Target, an HNH endonuclease signature motif containing protein from Sporomusa (possibly a single domain of it): MMVTPIPKTPRVSDRKTFERCKSETCEVDGSPTYGIGPHHIITRGASGPDIPENLIQLCWTCHYVKIPAGKYSQDFLFGVVGRRLRKSGEECRKAVRRAMGYAVT

Starting binder, a nanobody (VHH) of 117 residues: QVQLAESGGGLVQPGGSLRLSCSASGGTSRLHAAGWYRQAPGKQRELVASINLKGRVYTNYADSVKGRFTISRDNVEKRVYLEMNNLKPEDTAVYYCNALDARREYWGQGTQVTVSS

A model of the two together, with the target as the first chain:
């Protein structure tokens, strides 16, 4: 019996969406962002897609200090993005999982 | 763990007013934001209003409720309110209190608001 390998799903990459998600104001604490790009909640290294539900604009401190320190969970960050997109954080996570090719429940 | 409880729902005629209240317990000083979502039959749950609790204080409203609804917080009593004025039949839904801390998103069980003549 032969098992057919499942093809890997390419990461969704979309420069236009990434650029549209830039903002001058941190979505977590309101601080100026000074032009740094948005953070991927599911990281690019984990095949996180360039969709609005996965992109959160942060200030330098949140992006480079608090995120690496584990201060904020993914569920929190999806909740913050959900407020911008007028949906729940849970719905944002589902959208990201769909874009990554996972089944959602 | 944070627990949320809603109150203040009910039946009201068009043009009427209601005030929803959400009480929070269990680690509430760590909350970053609170808000109200609603879900009408056959529709997805949607944001109605939110208020940031840390950093800069600001509010966010769905376009359909701007000028009619007001979100506020009582910092002493650890409550969040939604004042709903000039209610319309399309505001009929289950209203859910929602909160965020650094670890997760929290939901109440919901309160029914029905706007009918």

The site comprised a target helix bearing Phe76, Gly79, Val80 and Arg83, the loop residues Tyr72 and Ser73 before it, and the stretch from Arg86 to Glu90 after it. The nanobody's CDR3 lay against the helix and the preceding loop, while its framework met the following stretch. Both chains are numbered sequentially, without an antibody numbering scheme.

All structures and binding outcomes here are predictions, unsupported by any affinity measurement. Each mutant was built on and compared with the best design so far, called the reference.

## Mutant 1: position 33

The p.Ala33Phe mutant was expected to show stronger binding than the starting design. Ala33, in CDR1, had touched only target Arg83. The phenyl ring kept that contact and reached target Val28, Phe76 and Val80, suggesting that it covered a hydrophobic patch too distant for a methyl group. Binder Ser50 also gained a hydrogen bond to Arg83, while binder Arg56 left target Gly30 and a like-charge approach between binder Lys66 and target Arg86 disappeared. This mutant became the reference.

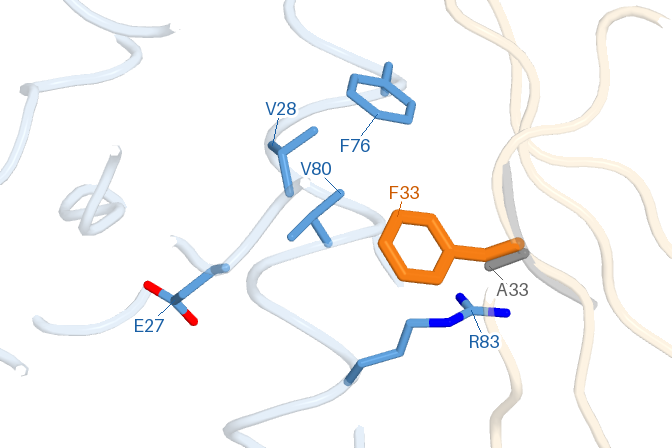
The p.Ala33Phe substitution beside target Val28, Phe76, Val80 and Arg83, with the old side chain gray, the new one orange and target residues blue. In every panel, a dashed line is a polar contact in that particular model; a bond that most other predictions lack is treated as absent in the text.

## Mutant 2: position 103

With p.Arg103Ser, predicted binding came out weaker than for the reference. Either residue at this CDR3 position hydrogen-bonded to target Ser73 through its backbone. Elsewhere, binder Ala34 gained a backbone hydrogen bond to target Arg83, and binder Asp63 a salt bridge with target Arg86. These contacts did not explain the decline, and Arg103 was retained.

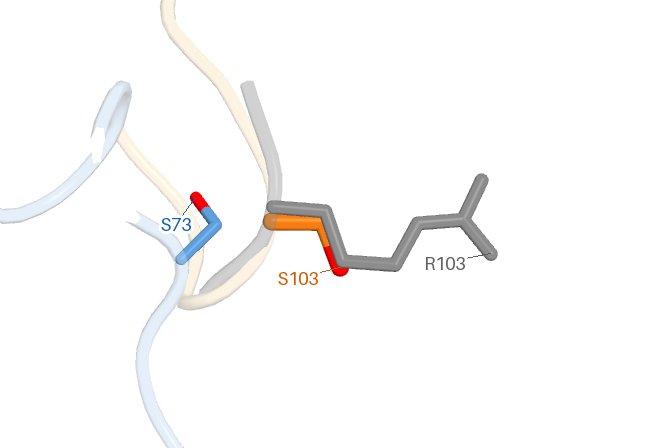
The p.Arg103Ser substitution beside target Ser73.

## Mutant 3: positions 32 and 33

For this binder, p.His32Tyr + p.Phe33Tyr was predicted to hinder binding severely. In the reference, CDR1 residue His32 rested on target Tyr72 and Phe76, and Phe33 on the hydrophobic patch. The mutant could not be placed reliably on the target, so its contacts were unknown. A larger ring at 32 or a hydroxyl at 33 might have fitted poorly, but the two effects could not be separated. Neither substitution was kept.

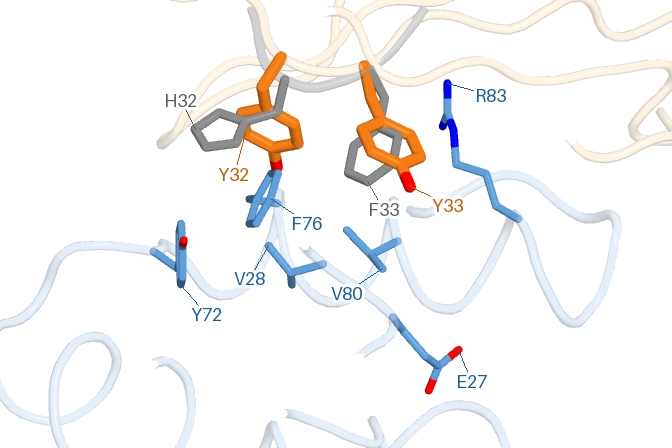
The p.His32Tyr + p.Phe33Tyr mutant laid onto the reference pose, with target Val28, Tyr72, Phe76, Val80 and Arg83.

## Mutant 4: positions 33 and 100

The p.Phe33Asp + p.Leu100Phe mutant was expected to bind far more weakly than the reference. Leu100, in CDR3, had lain against target Phe76, Gly79, Val80 and Arg83, sharing much of that surface with Phe33. No trustworthy binding mode emerged. Burying a carboxylate among nonpolar groups is costly, and a rigid ring at 100 might have crowded the helix; either could have been responsible. The pair was discarded.

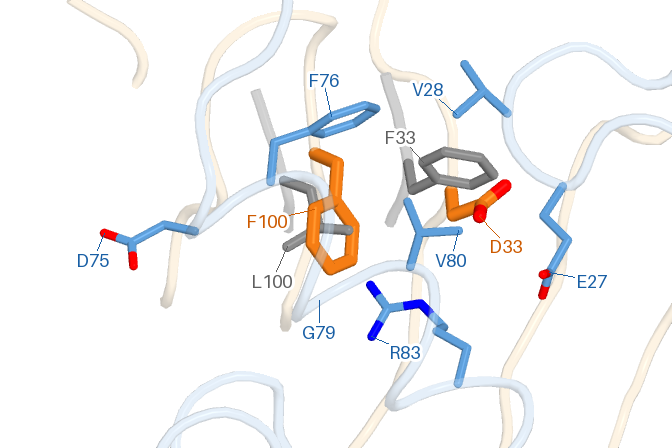
The p.Phe33Asp + p.Leu100Phe substitutions near target Val28, Phe76, Gly79, Val80 and Arg83.

## Mutant 5: positions 101 and 102

With p.Asp101Arg + p.Ala102Leu, computed binding came out much weaker than for the reference. Within CDR3, Asp101 had only grazed target Phe76, whereas Ala102 had contacted target Tyr72 and hydrogen-bonded through its backbone to Ser73. The mutant's position on the target was uncertain. The charge reversal or the branched leucine might have disturbed this loop, and both were dropped.

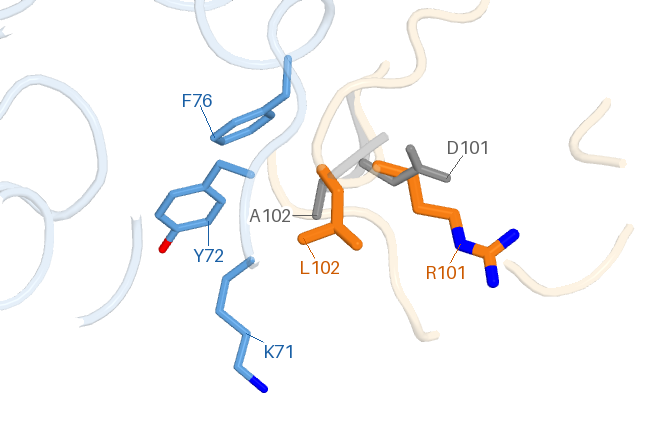
The p.Asp101Arg + p.Ala102Leu mutant laid onto the reference pose, with target Lys71, Tyr72 and Phe76.

## Mutant 6: positions 33 and 35

The combination p.Phe33Leu + p.Gly35Phe was predicted to hinder binding greatly. Gly35, in CDR1, had been at the edge of contact with target Arg83, so a ring there might have taken space that the arginine needed. Leucine at 33 stayed hydrophobic but lacked the flat face of phenylalanine. Without a dependable model of the complex, neither explanation could be preferred, and the reference stood.

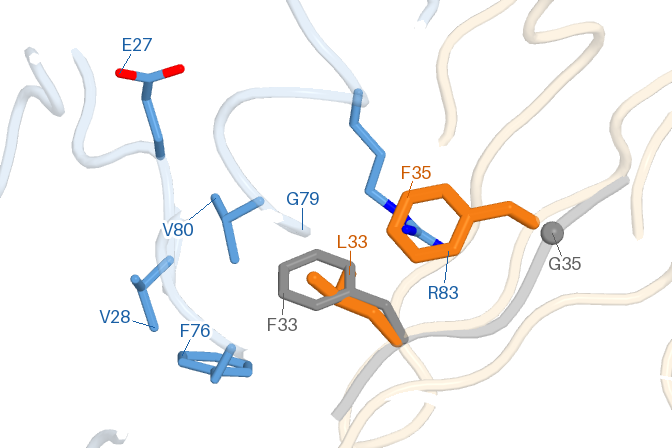
The p.Phe33Leu + p.Gly35Phe mutant laid onto the reference pose, with target Val28, Phe76, Gly79, Val80 and Arg83.

## Mutant 7: positions 52 and 104

The p.Asn52Pro + p.Arg104Gly mutant was expected to show stronger binding than the reference. Position 52, in CDR2, made no lasting target contact before or after. In CDR3, Arg104 had brushed target Ser73 and Asp75, and glycine brushed Phe76 as well.

The clearer changes lay elsewhere. Binder Arg56 formed a main-chain hydrogen bond with target Asp29, binder Val57 settled against Asp29, and the Ala34 backbone bonded to target Arg83, although Phe33 lost contact with Phe76. Proline restricts a backbone and glycine frees it, so either might have helped the loops adjust. Both were carried forward in the new reference.

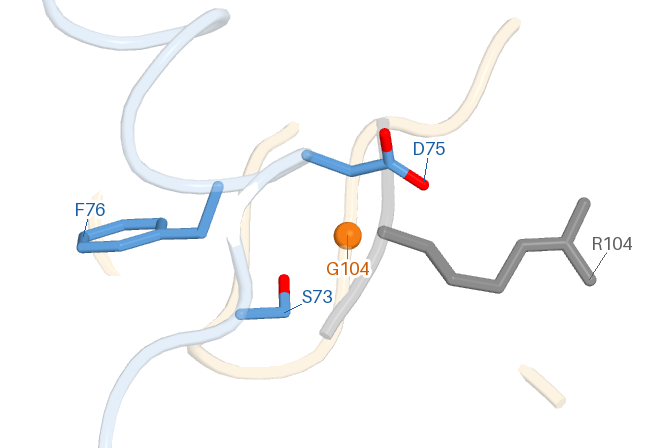
The p.Arg104Gly substitution beside target Ser73, Asp75 and Phe76.

## Mutant 8: positions 102 and 103

With p.Ala102Glu + p.Arg103Ser, predicted binding came out stronger than for the reference. Glu102 preserved alanine's contacts with target Tyr72 and Ser73 and also lay against target Lys71, forming a salt bridge. Ser103 kept the backbone bond to Ser73. The backbones of binder Ser50 and Tyr58 gained hydrogen bonds to target Arg83 as Ala34 and Asn98 lost theirs. At target Arg86, a salt bridge from binder Asp63 appeared and a hydrogen bond from Asn60 was lost.

Because p.Arg103Ser alone had been unfavorable in an earlier background, the pairing with Lys71 was a plausible source of the gain, but Glu102 was never tested alone. The double mutant became the reference.

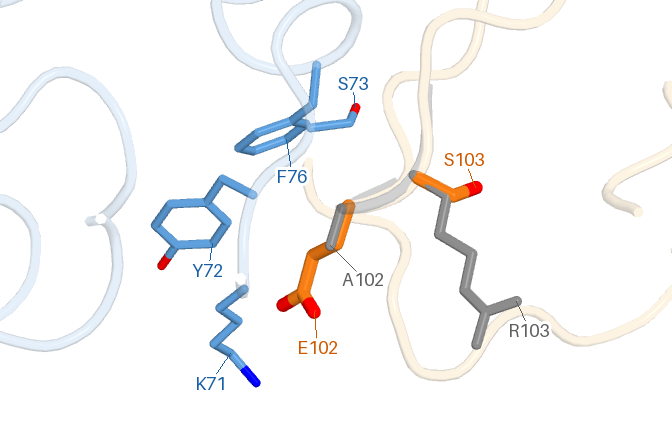
The p.Ala102Glu + p.Arg103Ser substitutions near target Lys71, Tyr72, Ser73 and Phe76.

## Mutant 9: position 33

For this binder, p.Phe33Val was predicted to hinder binding sharply. Valine touched target Arg83 but no longer reached Val28 or Val80. Binder Ser50 lost its packing and backbone bond with Arg83, and Arg56 its bond with target Asp29. New hydrogen bonds from binder Tyr37 and Asn98 to Arg83 evidently did not compensate. As with the original alanine, a small nonpolar side chain seemed unable to span the patch, and Phe33 stayed.

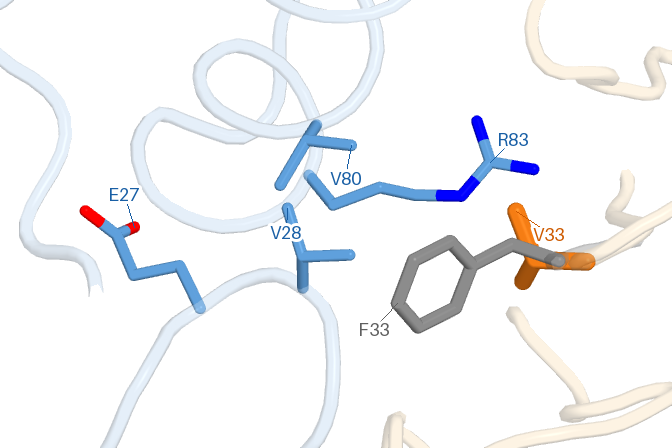
The p.Phe33Val substitution near target Val28, Val80 and Arg83.

## Mutant 10: position 100

The p.Leu100Asn mutant was expected to show much weaker binding than the reference. Asparagine still touched target Phe76 and hydrogen-bonded to Arg83, but gave up leucine's packing on Gly79, Val80 and Arg83. The backbone bonds from binder Ser50 and Tyr58 to Arg83 also vanished. Since the two side chains are similar in size, the result suggested that this face of the helix needed nonpolar cover more than another hydrogen bond. Leu100 was retained.

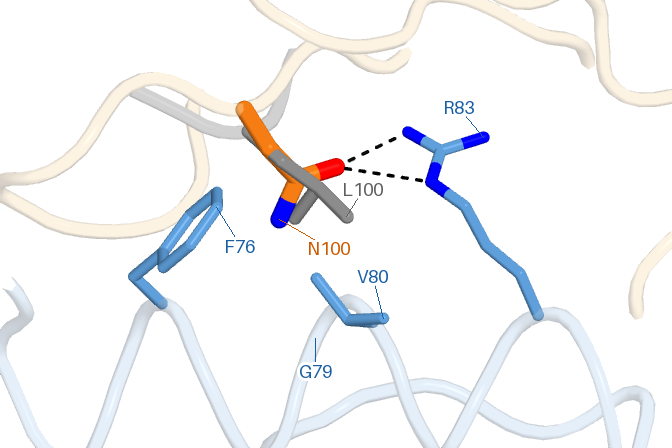
The p.Leu100Asn substitution near target Phe76, Gly79, Val80 and Arg83.

## Mutant 11: position 101

With p.Asp101Asn, modelled binding came out about equal to that of the reference. Both side chains made only glancing contact with target Phe76, although neighboring Leu100 lost its packing on target Arg83 in the mutant. The negative charge at 101 therefore appeared dispensable. With no gain, the reference kept Asp101.

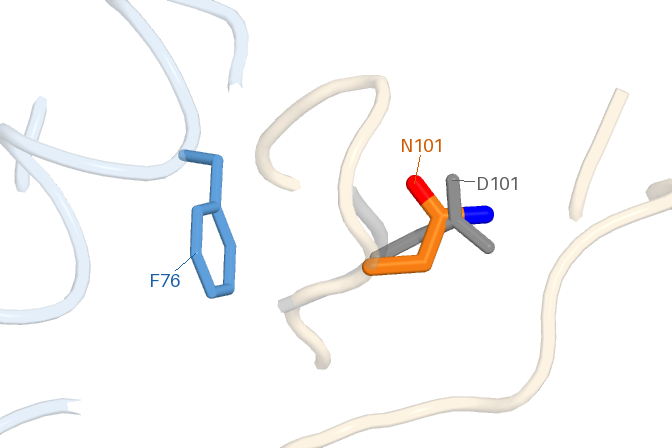
The p.Asp101Asn substitution beside target Phe76.

## Mutant 12: positions 30 and 55

The pair p.Arg30Tyr + p.Gly55Val was predicted to hinder binding. In CDR1, Arg30 had skimmed target Lys71, and tyrosine found no stable partner. In CDR2, valine turned glycine's marginal contact with target Asp29 into packing, but the main-chain bond from binder Arg56 to Asp29 was lost, as was the Ser50 backbone bond to target Arg83. Valine might have strained a turn suited to glycine, though an effect of Tyr30 could not be excluded. Neither was adopted.

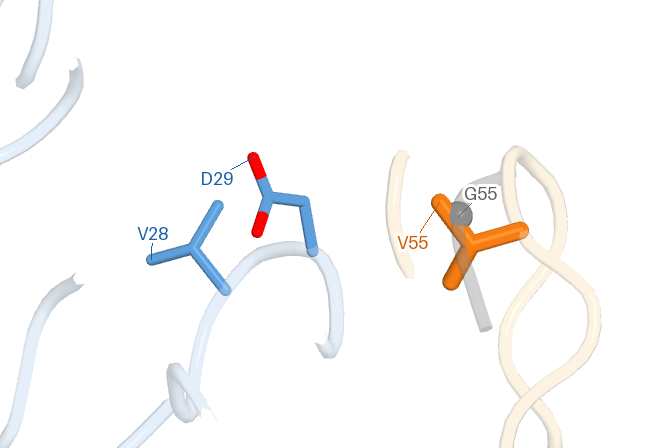
The p.Gly55Val substitution beside target Val28 and Asp29.

## Mutant 13: position 58

The p.Tyr58Trp mutant was expected to bind more weakly than the reference. Tyr58, in CDR2, had hydrogen-bonded to target Arg83 through its backbone, whereas tryptophan merely grazed target Thr25. Binder Ser50 also lost its backbone bond to Arg83, while Asn98 regained a bond there, and binder Arg30 approached the like charge of target Lys71. The larger indole probably shifted the backbone that held Arg83. Tyr58 remained.

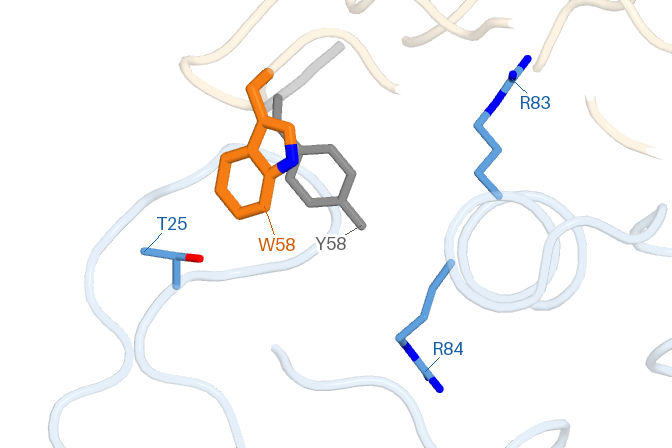
The p.Tyr58Trp substitution near target Thr25, Arg83 and Arg84.

## Mutant 14: position 33

With p.Phe33Tyr, predicted binding came out far weaker than for the reference. Tyrosine kept the packing on target Val80 and Arg83 and hydrogen-bonded to the backbone of target Glu27. However, contact with Val28 was lost, along with the backbone bond from binder Ser50 to Arg83. Accommodating the hydroxyl apparently displaced the ring. This substitution was rejected, and its effect alone suggested that it could have accounted for the decline in mutant 3.

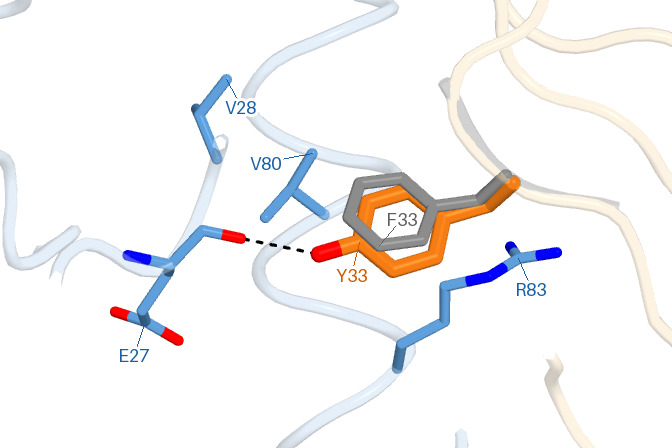
The p.Phe33Tyr substitution near target Glu27, Val28, Val80 and Arg83.

## Mutant 15: position 104

For this binder, the reversion p.Gly104Arg was predicted to hinder binding. In the current reference, the Gly104 backbone hydrogen-bonded to target Ser73. Arginine only brushed Ser73 and Asp75, and binder Ser50 again lost its backbone bond to target Arg83. Glycine, which was kept, presumably let CDR3 approach more closely. This isolated a benefit for one substitution from mutant 7, while that of Pro52 remained unknown.

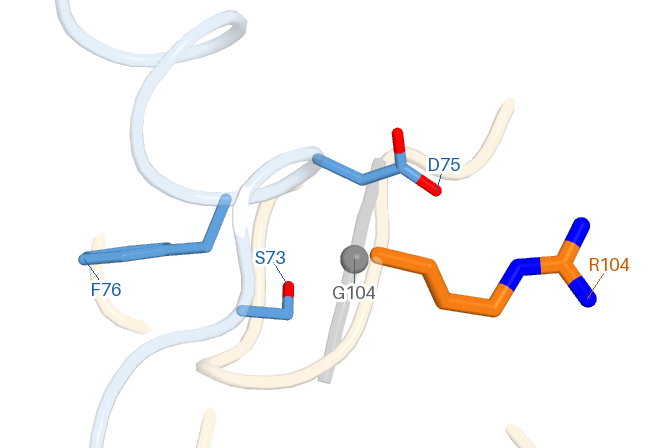
The p.Gly104Arg substitution beside target Ser73, Asp75 and Phe76.

## Mutant 16: position 105

The p.Glu105Ile mutant was expected to show weaker binding than the reference. Glu105, in CDR3, had hydrogen-bonded to the backbone of target Gly89 and Glu90. Isoleucine instead rested against target Asp75, Gly79 and Gly89. A carboxylate suits exposed backbone amides, and nonpolar contact seemed a poor replacement. Glu105 was retained.

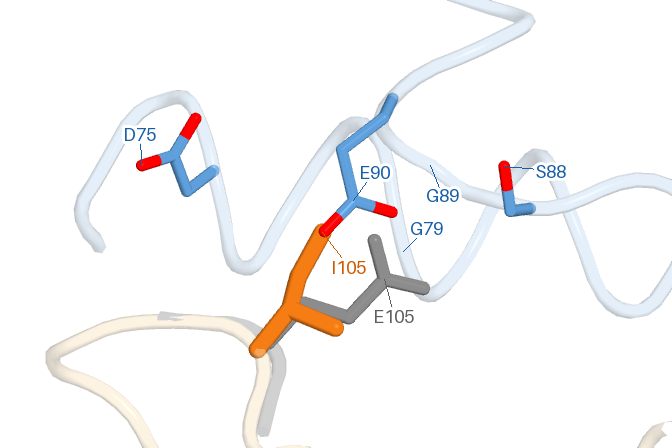
The p.Glu105Ile substitution near target Asp75, Gly79, Ser88, Gly89 and Glu90.

## The final design and the target's preferences

The best design was mutant 8, carrying p.Ala33Phe + p.Asn52Pro + p.Ala102Glu + p.Arg103Ser + p.Arg104Gly. Its interface was modelled with confidence, and it was predicted to bind far more strongly than the starting nanobody.

Final sequence: QVQLAESGGGLVQPGGSLRLSCSASGGTSRLHFAGWYRQAPGKQRELVASIPLKGRVYTNYADSVKGRFTISRDNVEKRVYLEMNNLKPEDTAVYYCNALDESGEYWGQGTQVTVSS

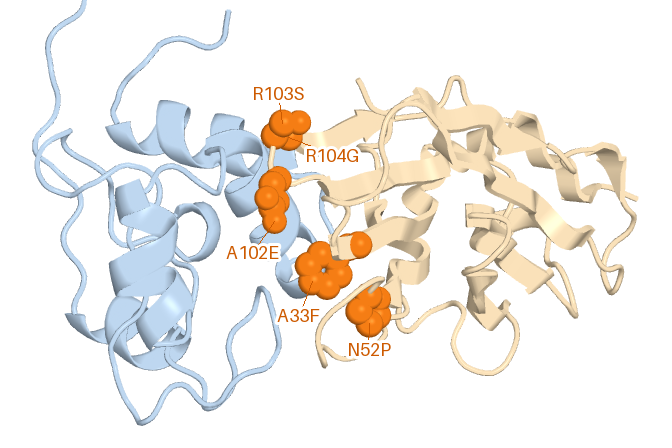
The final complex, with the target pale blue, the binder pale orange and the side chains that differ from the start as orange spheres.

The predictions favored a nonpolar center, with binder Phe33 spanning target Val28, Val80 and Arg83, and Leu100 covering the helix from Phe76 to Arg83. Around it, they favored backbone hydrogen bonds from binder Ser50 and Tyr58 to target Arg83, from Arg56 to Asp29, and from residues 102 to 104 to Ser73, with glycine preferred to arginine at 104. Acidic side chains suited the rim: Glu102, introduced with Ser103, faced target Lys71, and Glu105 met the backbone of Gly89 and Glu90. Framework residues Tyr37, Leu47, Asp63 and Trp107 held target Arg86 to Ser88, but were never varied.

The predictions argued against a small or hydroxyl-bearing side chain at 33, a polar one at 100, a larger ring at 58 and a nonpolar one at 105. At the center of this site, an added hydrogen bond did not repay the loss of hydrophobic packing.